# Reshaping a nanobody against a DUF2489 domain-containing protein

The nanobody in this run covered a largely helical surface of a DUF2489 domain-containing protein from Burkholderiales, where aromatic side chains lay among acidic and basic ones. All structures and binding outcomes here were computed, and none was measured experimentally.

Target sequence: MNEREMTERRRLVELAHAMLDGKLSFLEGAVQVHAIKNRLIGIAERDPDFDAFLTIMSETDHLPLEAQRLLWAPEALARLEPEFKRTEEWAKSFAPQACRKLIARFDTVGGESDDA

Starting nanobody: QVQLAESGGGLVQPGGSLRLSCSASGGLSPDYVIGWYRQAPGKQRELVASILIASERFTNYADSVKGRFTISRDNVEKRVYLEMNNLKPEDTAVYYCNADGPRGDYWGQGTQVTVSS

Folding the sequences together gives this model.
Amino acid sequence: MNEREMTERRRLVELAHAMLDGKLSFLEGAVQVHAIKNRLIGIAERDPDFDAFLTIMSETDHLPLEAQRLLWAPEALARLEPEFKRTEEWAKSFAPQACRKLIARFDTVGGESDDA
Amino acid sequence: QVQLAESGGGLVQPGGSLRLSCSASGGLSPDYVIGWYRQAPGKQRELVASILIASERFTNYADSVKGRFTISRDNVEKRVYLEMNNLKPEDTAVYYCNADGPRGDYWGQGTQVTVSS
């Protein structure tokens, strides 16, 4: 496993922890998890440990996230806030388990960090 | 727009088994979390079990039913089941199916489960 792959795996685990700790929303986290998935080697298109995040991302592509929110009028954002909260509540019913599965799969401690 | 139908309720003796079924008029969208809730007289409605349709490995159970109840889906028949084993009098309640989606949820009318000698 190369240095880039190890860095992506570490960041994936970091994102999962941030979502579990409430420091990152599941909506934002799903987008970032998906981006990392696309940079990892050997992950199937329909990978069961990533499917939950793909589900979240596909249902929220119409909502402005983080930097995109700066492009929207405050009144428009305020009208969307109930939908943000409702969608986050929906994601919370399953995404914590998905985060724990990512951590279990990708958290490498000691023996698998090899320079190739 | 989504209409949910529950079936499988009834009267059963303690220690018995029942299987509840939930179906949706428009089918079960992959984005739904299907949940079984129950409400006993004088108590608040509580979650019993839930399953993400997109990936059946994502299930939740109330502590009071773990090991006795199993939630599952059948995508061919477009149904979600709650298999209830080793039923106890405290399981007596109206059981409701809920389809929880990103934009809102839908509730069934409920089915009575009574556990009594």

Numbering ran sequentially along each chain, without an antibody scheme. Each variant was made from the best design so far, called the template, and swaps were carried forward only where stated.

## p.Gly104Ile

Binder Gly104 in CDR3 had no assignable contacts, because the starting nanobody could not be placed reliably. Isoleucine was predicted to impair binding. The placement stayed uncertain, leaving no structural explanation.

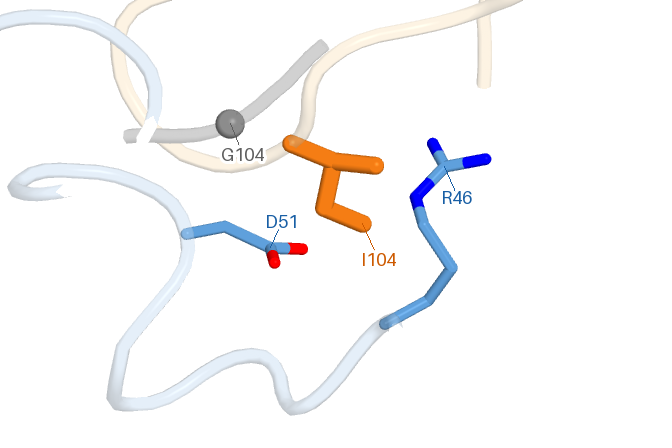
p.Gly104Ile near target Arg46 and Asp51 (blue), with the old binder laid onto the new pose, the old residue gray and the new orange. These views use one predicted model apiece and draw its polar contacts as dashes; the text goes by what most predictions agree on, which may be fewer bonds.

## p.Asp31Ala

Binder Asp31 in CDR1 likewise had no reliable partners. With alanine, predicted affinity was far higher, and this variant became the template. A defined complex emerged, with Ala31 against target Glu59 and a backbone hydrogen bond to target Trp90. Removing a carboxylate probably relieved repulsion from Glu59.

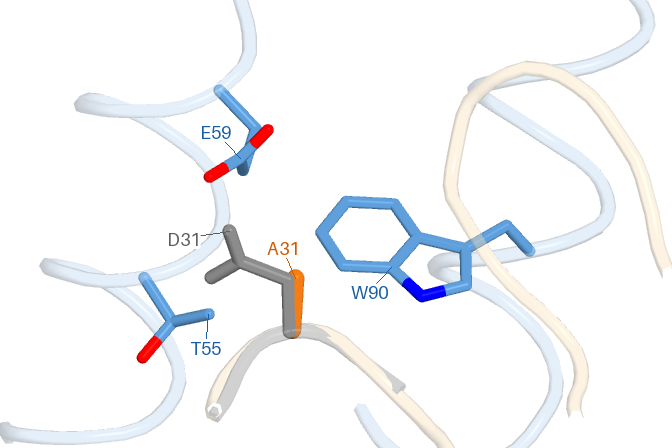
p.Asp31Ala with target Thr55, Glu59 and Trp90.

## p.Phe58Leu and p.Pro102Trp

In CDR2, Phe58 lay against target Ala52, Gln97, Ala98 and Lys101. In CDR3, Pro102 rested on target Glu59 and Trp90, with a backbone hydrogen bond to Thr87. Together the swaps were predicted to impair binding severely. No reliable placement remained, and this pair alone could not show which swap was responsible.

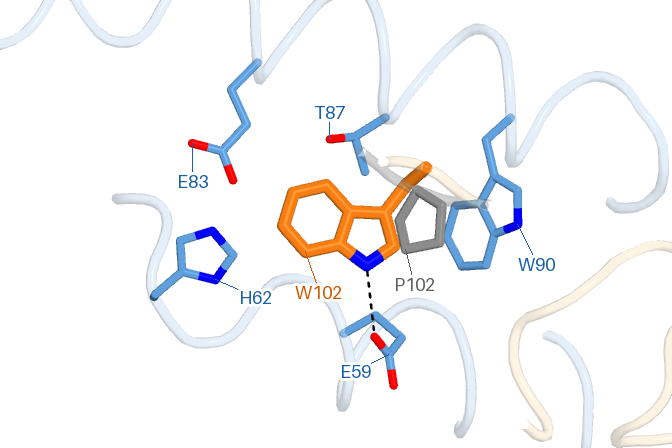
p.Pro102Trp with target Glu59, His62, Glu83, Thr87 and Trp90.

## p.Pro102Ser and p.Gly104Ser

Binder Pro102 met target Glu59, Thr87 and Trp90, while the Gly104 backbone hydrogen-bonded to target Arg86. Predicted affinity was lower with serine at both. Those contacts survived and Ser102 added a hydrogen bond to Glu59, but binder Arg103 lost its salt bridge to that glutamate, and binder Arg57 approached the like-charged target Lys101. Losing proline's rigidity may have contributed, although neither swap was isolated.

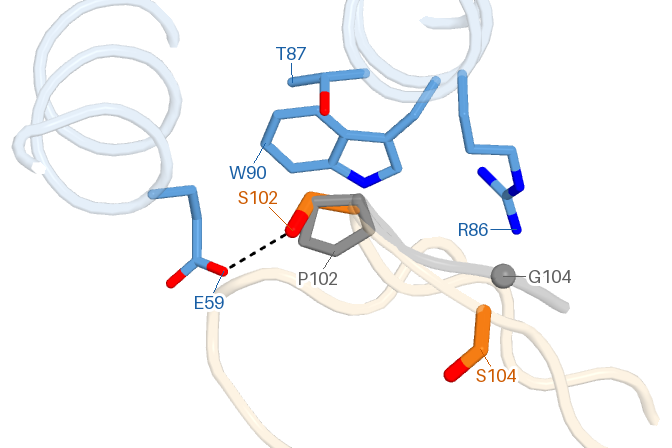
p.Pro102Ser and p.Gly104Ser with target Glu59, Arg86, Thr87 and Trp90.

## p.Ser55Asp

Ser55 in CDR2 only grazed target Pro48. Aspartate was predicted to impair binding. It made the same glancing contact, so the contacts did not explain the loss.

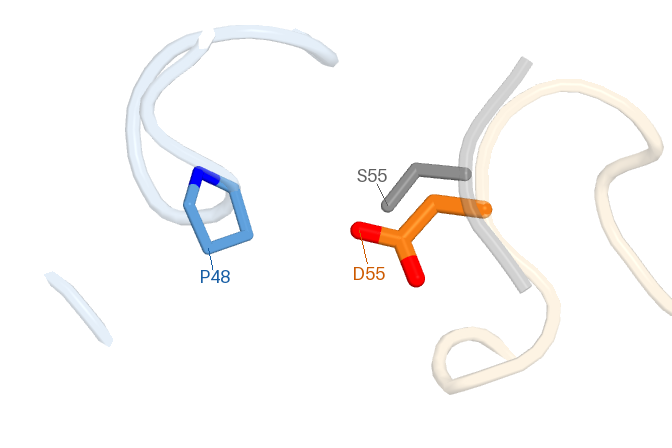
p.Ser55Asp beside target Pro48.

## p.Pro102Met

The ring of binder Pro102 sat against target Glu59 and Trp90. Methionine gave far lower predicted affinity. The complex became uncertain, perhaps because a long, flexible side chain neither fitted the space nor braced the loop.

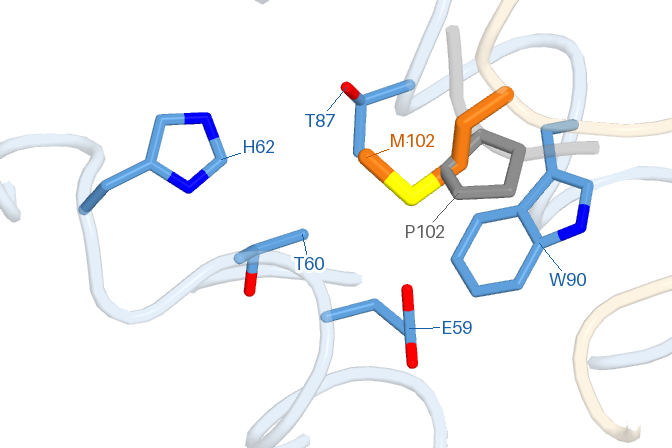
p.Pro102Met with target Glu59, Thr60, His62, Thr87 and Trp90.

## p.Asp100Leu and p.Gly101Leu

In CDR3, Asp100 formed a salt bridge with target Arg86 and a backbone hydrogen bond to target Trp90, while the Gly101 backbone bonded to Arg86. Two leucines were predicted to impair binding. Those polar links gave way to contact with Trp90, marginal for Leu101. Binder Pro102 lost its Glu59 packing and Thr87 bond, and binder Arg57 neared target Lys101. The added hydrophobic surface apparently did not repay these losses.

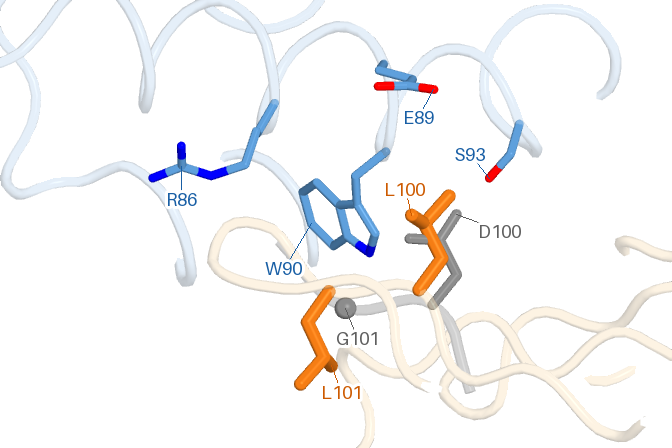
p.Asp100Leu and p.Gly101Leu with target Arg86, Glu89, Trp90 and Ser93.

## p.Asp100Glu

Binder Asp100 linked target Arg86 and Trp90. With glutamate, predicted affinity was lower. Glu100 leaned on Trp90 but made neither the salt bridge nor the backbone bond. The charge was unchanged, so the extra methylene probably put the carboxylate out of position.

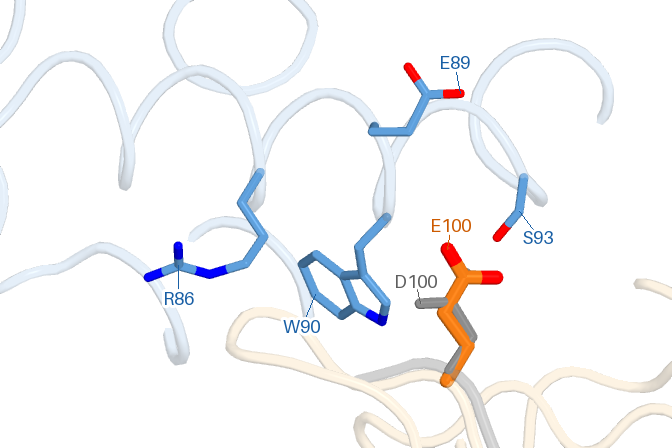
p.Asp100Glu with target Arg86, Glu89, Trp90 and Ser93.

## p.Val33Ile

Val33 in CDR1 rested against target Phe94. The swap was predicted to impair binding. Isoleucine kept that contact, but binder Pro102 lost its bond to target Thr87, suggesting that the extra bulk nudged CDR3.

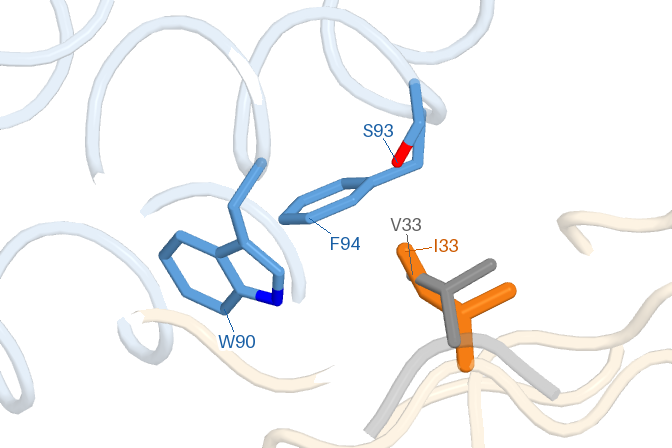
p.Val33Ile with target Trp90, Ser93 and Phe94.

## p.Pro30Ile and p.Gly101Asp

Pro30 in CDR1 brushed target Thr55, and binder Gly101 bonded through its backbone to target Arg86. Predicted affinity for the pair was far lower. Both contacts persisted, but the nanobody shifted and its Pro102 lost the bond to target Thr87. A looser CDR1 or a new charge in CDR3 could have been responsible.

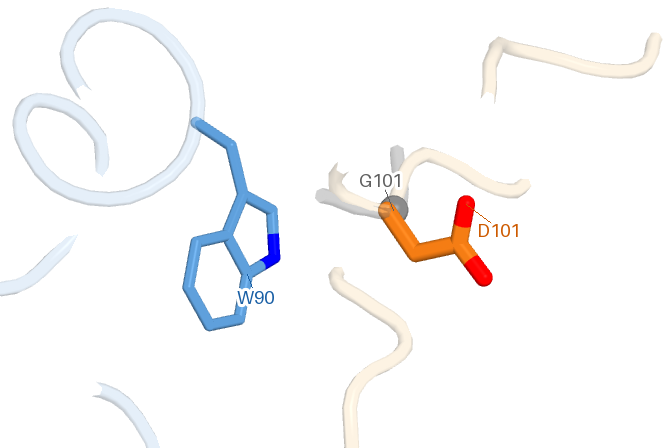
p.Gly101Asp beside target Trp90.

## p.Gly101Leu

Binder Gly101 held target Arg86 through its backbone. Leucine left predicted affinity about the same, and the template stayed. The backbone bond remained, while binder Pro102 traded its hydrogen bond to target Thr87 for packing. The salt bridge from binder Arg103 to target Glu59 also disappeared, so neither lost link seemed indispensable.

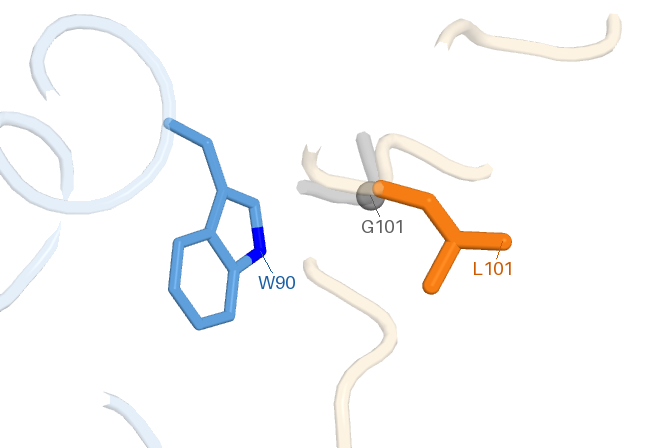
p.Gly101Leu beside target Trp90.

## p.Pro102Trp

Binder Pro102 fitted against target Glu59 and Trp90 and bonded to Thr87. Tryptophan alone was predicted to impair binding greatly. The nanobody had no dependable placement, probably because the indole was too large. This swap was thus sufficient to account for the earlier result with p.Phe58Leu.

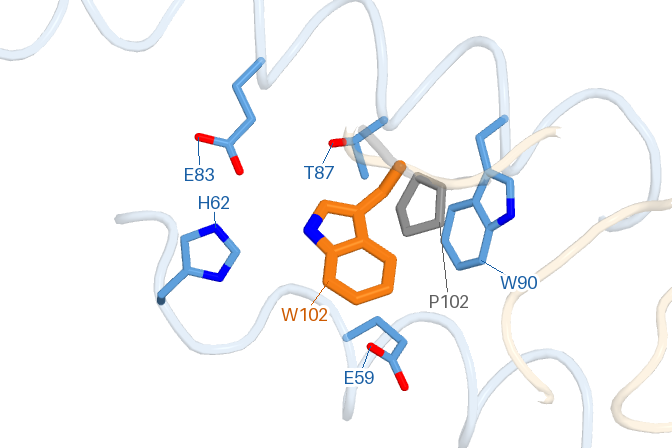
p.Pro102Trp with target Glu59, His62, Glu83, Thr87 and Trp90.

## p.Asp105Trp

Asp105 in CDR3 scarcely reached target Arg86. Predicted affinity was lower with tryptophan. The indole lay against Arg86, and binder Arg57 drew close to target Lys101. A negative charge near Arg86 may have been worth more than the added packing.

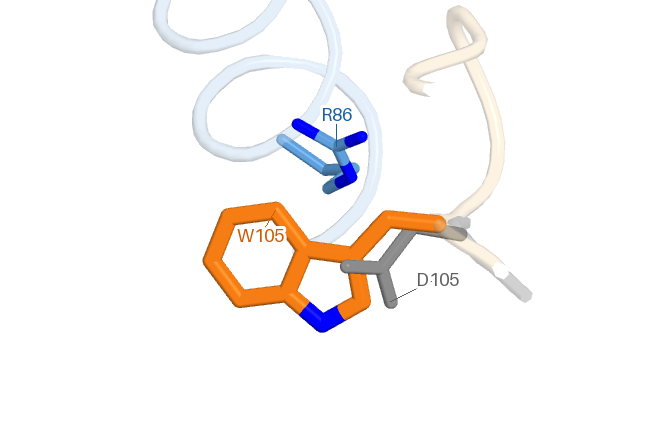
p.Asp105Trp beside target Arg86.

## p.Arg57Trp

Arg57 in CDR2 lay along target Pro48. Tryptophan was predicted to impair binding. It touched more of the target, reaching Asp49 and Lys101 as well, but a flexible cation probably suited the neighborhood of Asp49 better.

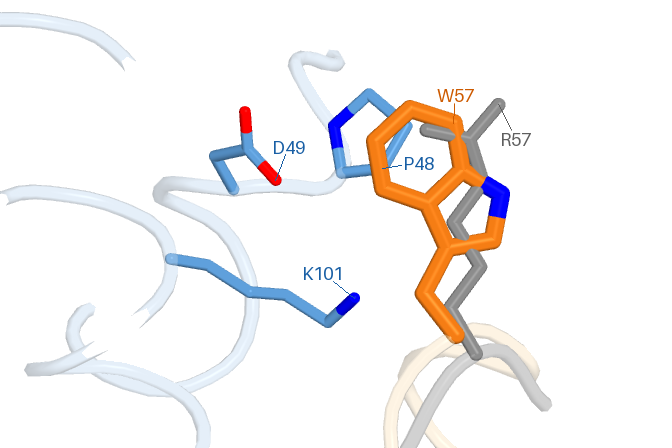
p.Arg57Trp with target Pro48, Asp49 and Lys101.

## p.Leu52Asn and p.Phe58Tyr

In CDR2, Leu52 covered target Ala52 and Phe94, while Phe58 met target Ala52, Gln97, Ala98 and Lys101. Predicted affinity was far lower after the two swaps, and the binding geometry became uncertain. Both brought polar groups to a largely nonpolar patch, a plausible cost that could not be assigned to either alone.

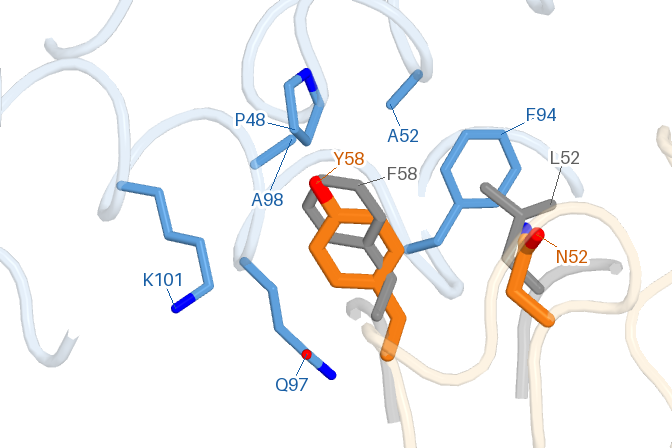
p.Leu52Asn and p.Phe58Tyr with target Pro48, Ala52, Phe94, Gln97, Ala98 and Lys101.

## p.Phe58Leu

Binder Phe58 spanned target Ala52, Gln97, Ala98 and Lys101. Leucine alone was predicted to improve binding and joined Ala31 in the template. It gave up Ala52 and kept the other contacts, suggesting that a smaller hydrophobic side chain sat more comfortably against the helix.

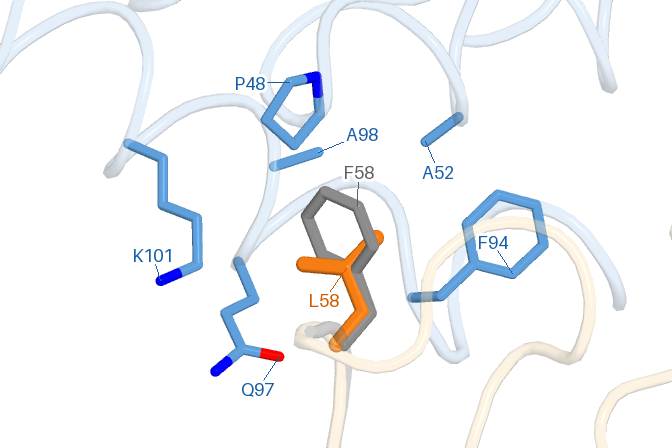
p.Phe58Leu with target Pro48, Ala52, Phe94, Gln97, Ala98 and Lys101.

## p.Pro102Thr

Binder Pro102 still contacted target Glu59, Thr87 and Trp90. Threonine gave lower predicted affinity. It preserved the packing, but its backbone bonded to target Arg86 instead of Thr87. Like serine, it seemed small enough to fit but unable to shape the loop as proline did.

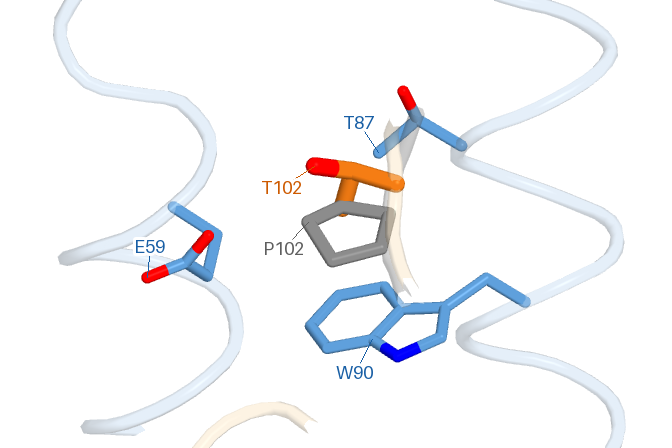
p.Pro102Thr with target Glu59, Thr87 and Trp90.

## p.Ser55Asp and p.Gly104Leu

Binder Ser55 skimmed target Pro48, and the backbone of binder Gly104 bonded to target Arg86. The pair was predicted to improve binding, and both swaps entered the template. Their own contacts were unchanged, while binder Leu58 gained target Phe94 and binder Arg57 neared target Lys101. Better hydrophobic packing may have outweighed that repulsion. Asp55 alone had been unfavorable on an earlier template, but Leu104 was never isolated, so the credit stayed with the pair.

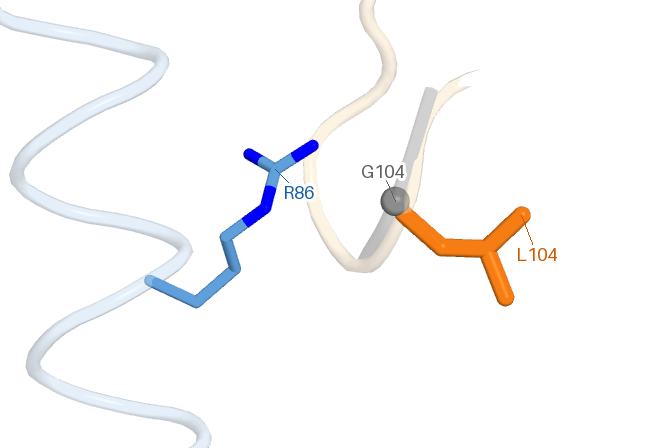
p.Gly104Leu beside target Arg86.

## p.Asp100Ala

Binder Asp100 formed a salt bridge with target Arg86. Predicted affinity was essentially unchanged with alanine, and the template stayed. Ala100 made a backbone hydrogen bond to target Trp90, and binder Asp105 took over the salt bridge. That compensation, absent with leucine or glutamate, probably explained the tolerance.

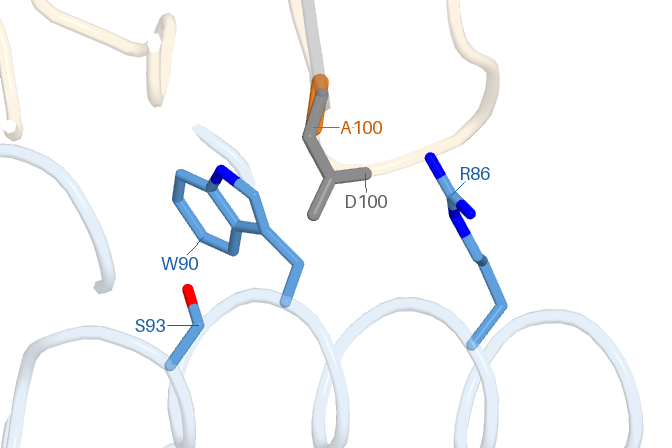
p.Asp100Ala with target Arg86, Trp90 and Ser93.

## The design and its interface

The best design carried p.Asp31Ala, p.Ser55Asp, p.Phe58Leu and p.Gly104Leu. Its predicted affinity was far higher than at the start, and its interface was modelled with confidence.

Final nanobody: QVQLAESGGGLVQPGGSLRLSCSASGGLSPAYVIGWYRQAPGKQRELVASILIADERLTNYADSVKGRFTISRDNVEKRVYLEMNNLKPEDTAVYYCNADGPRLDYWGQGTQVTVSS

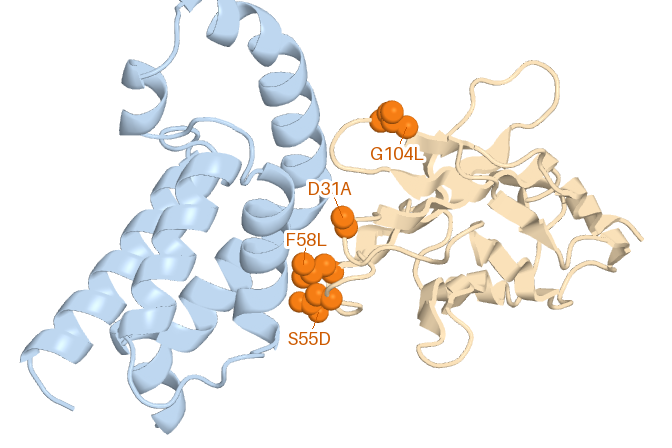
The whole final complex, with the target pale blue, the binder pale orange and side chains that differ from the start as orange spheres.

The predictions favored compact, nonpolar side chains at the center of the interface. Binder Ala31 and Pro102 lay against target Glu59 and Trp90, while binder Val33, Leu52 and Leu58 gathered around target Phe94.

Polar contacts surrounded this core. Target Arg86 took backbone hydrogen bonds from binder positions 101 and 104 and appeared to prefer a well-placed carboxylate, from Asp100 or Asp105. Binder Arg57 and Arg103 paired with target Asp49 and Glu59, respectively. Binder Thr59 and framework Asn60, neither of them varied, hydrogen-bonded to target Gln97.

On the binder, the predictions argued against aspartate at 31, any tested replacement of Pro102 (especially a bulky one), lengthening Val33 or Asp100, and making 52 and 58 more polar together. They also disfavored tryptophan at 57 or 105, where covering more of the target seemed to matter less than keeping a complementary charge.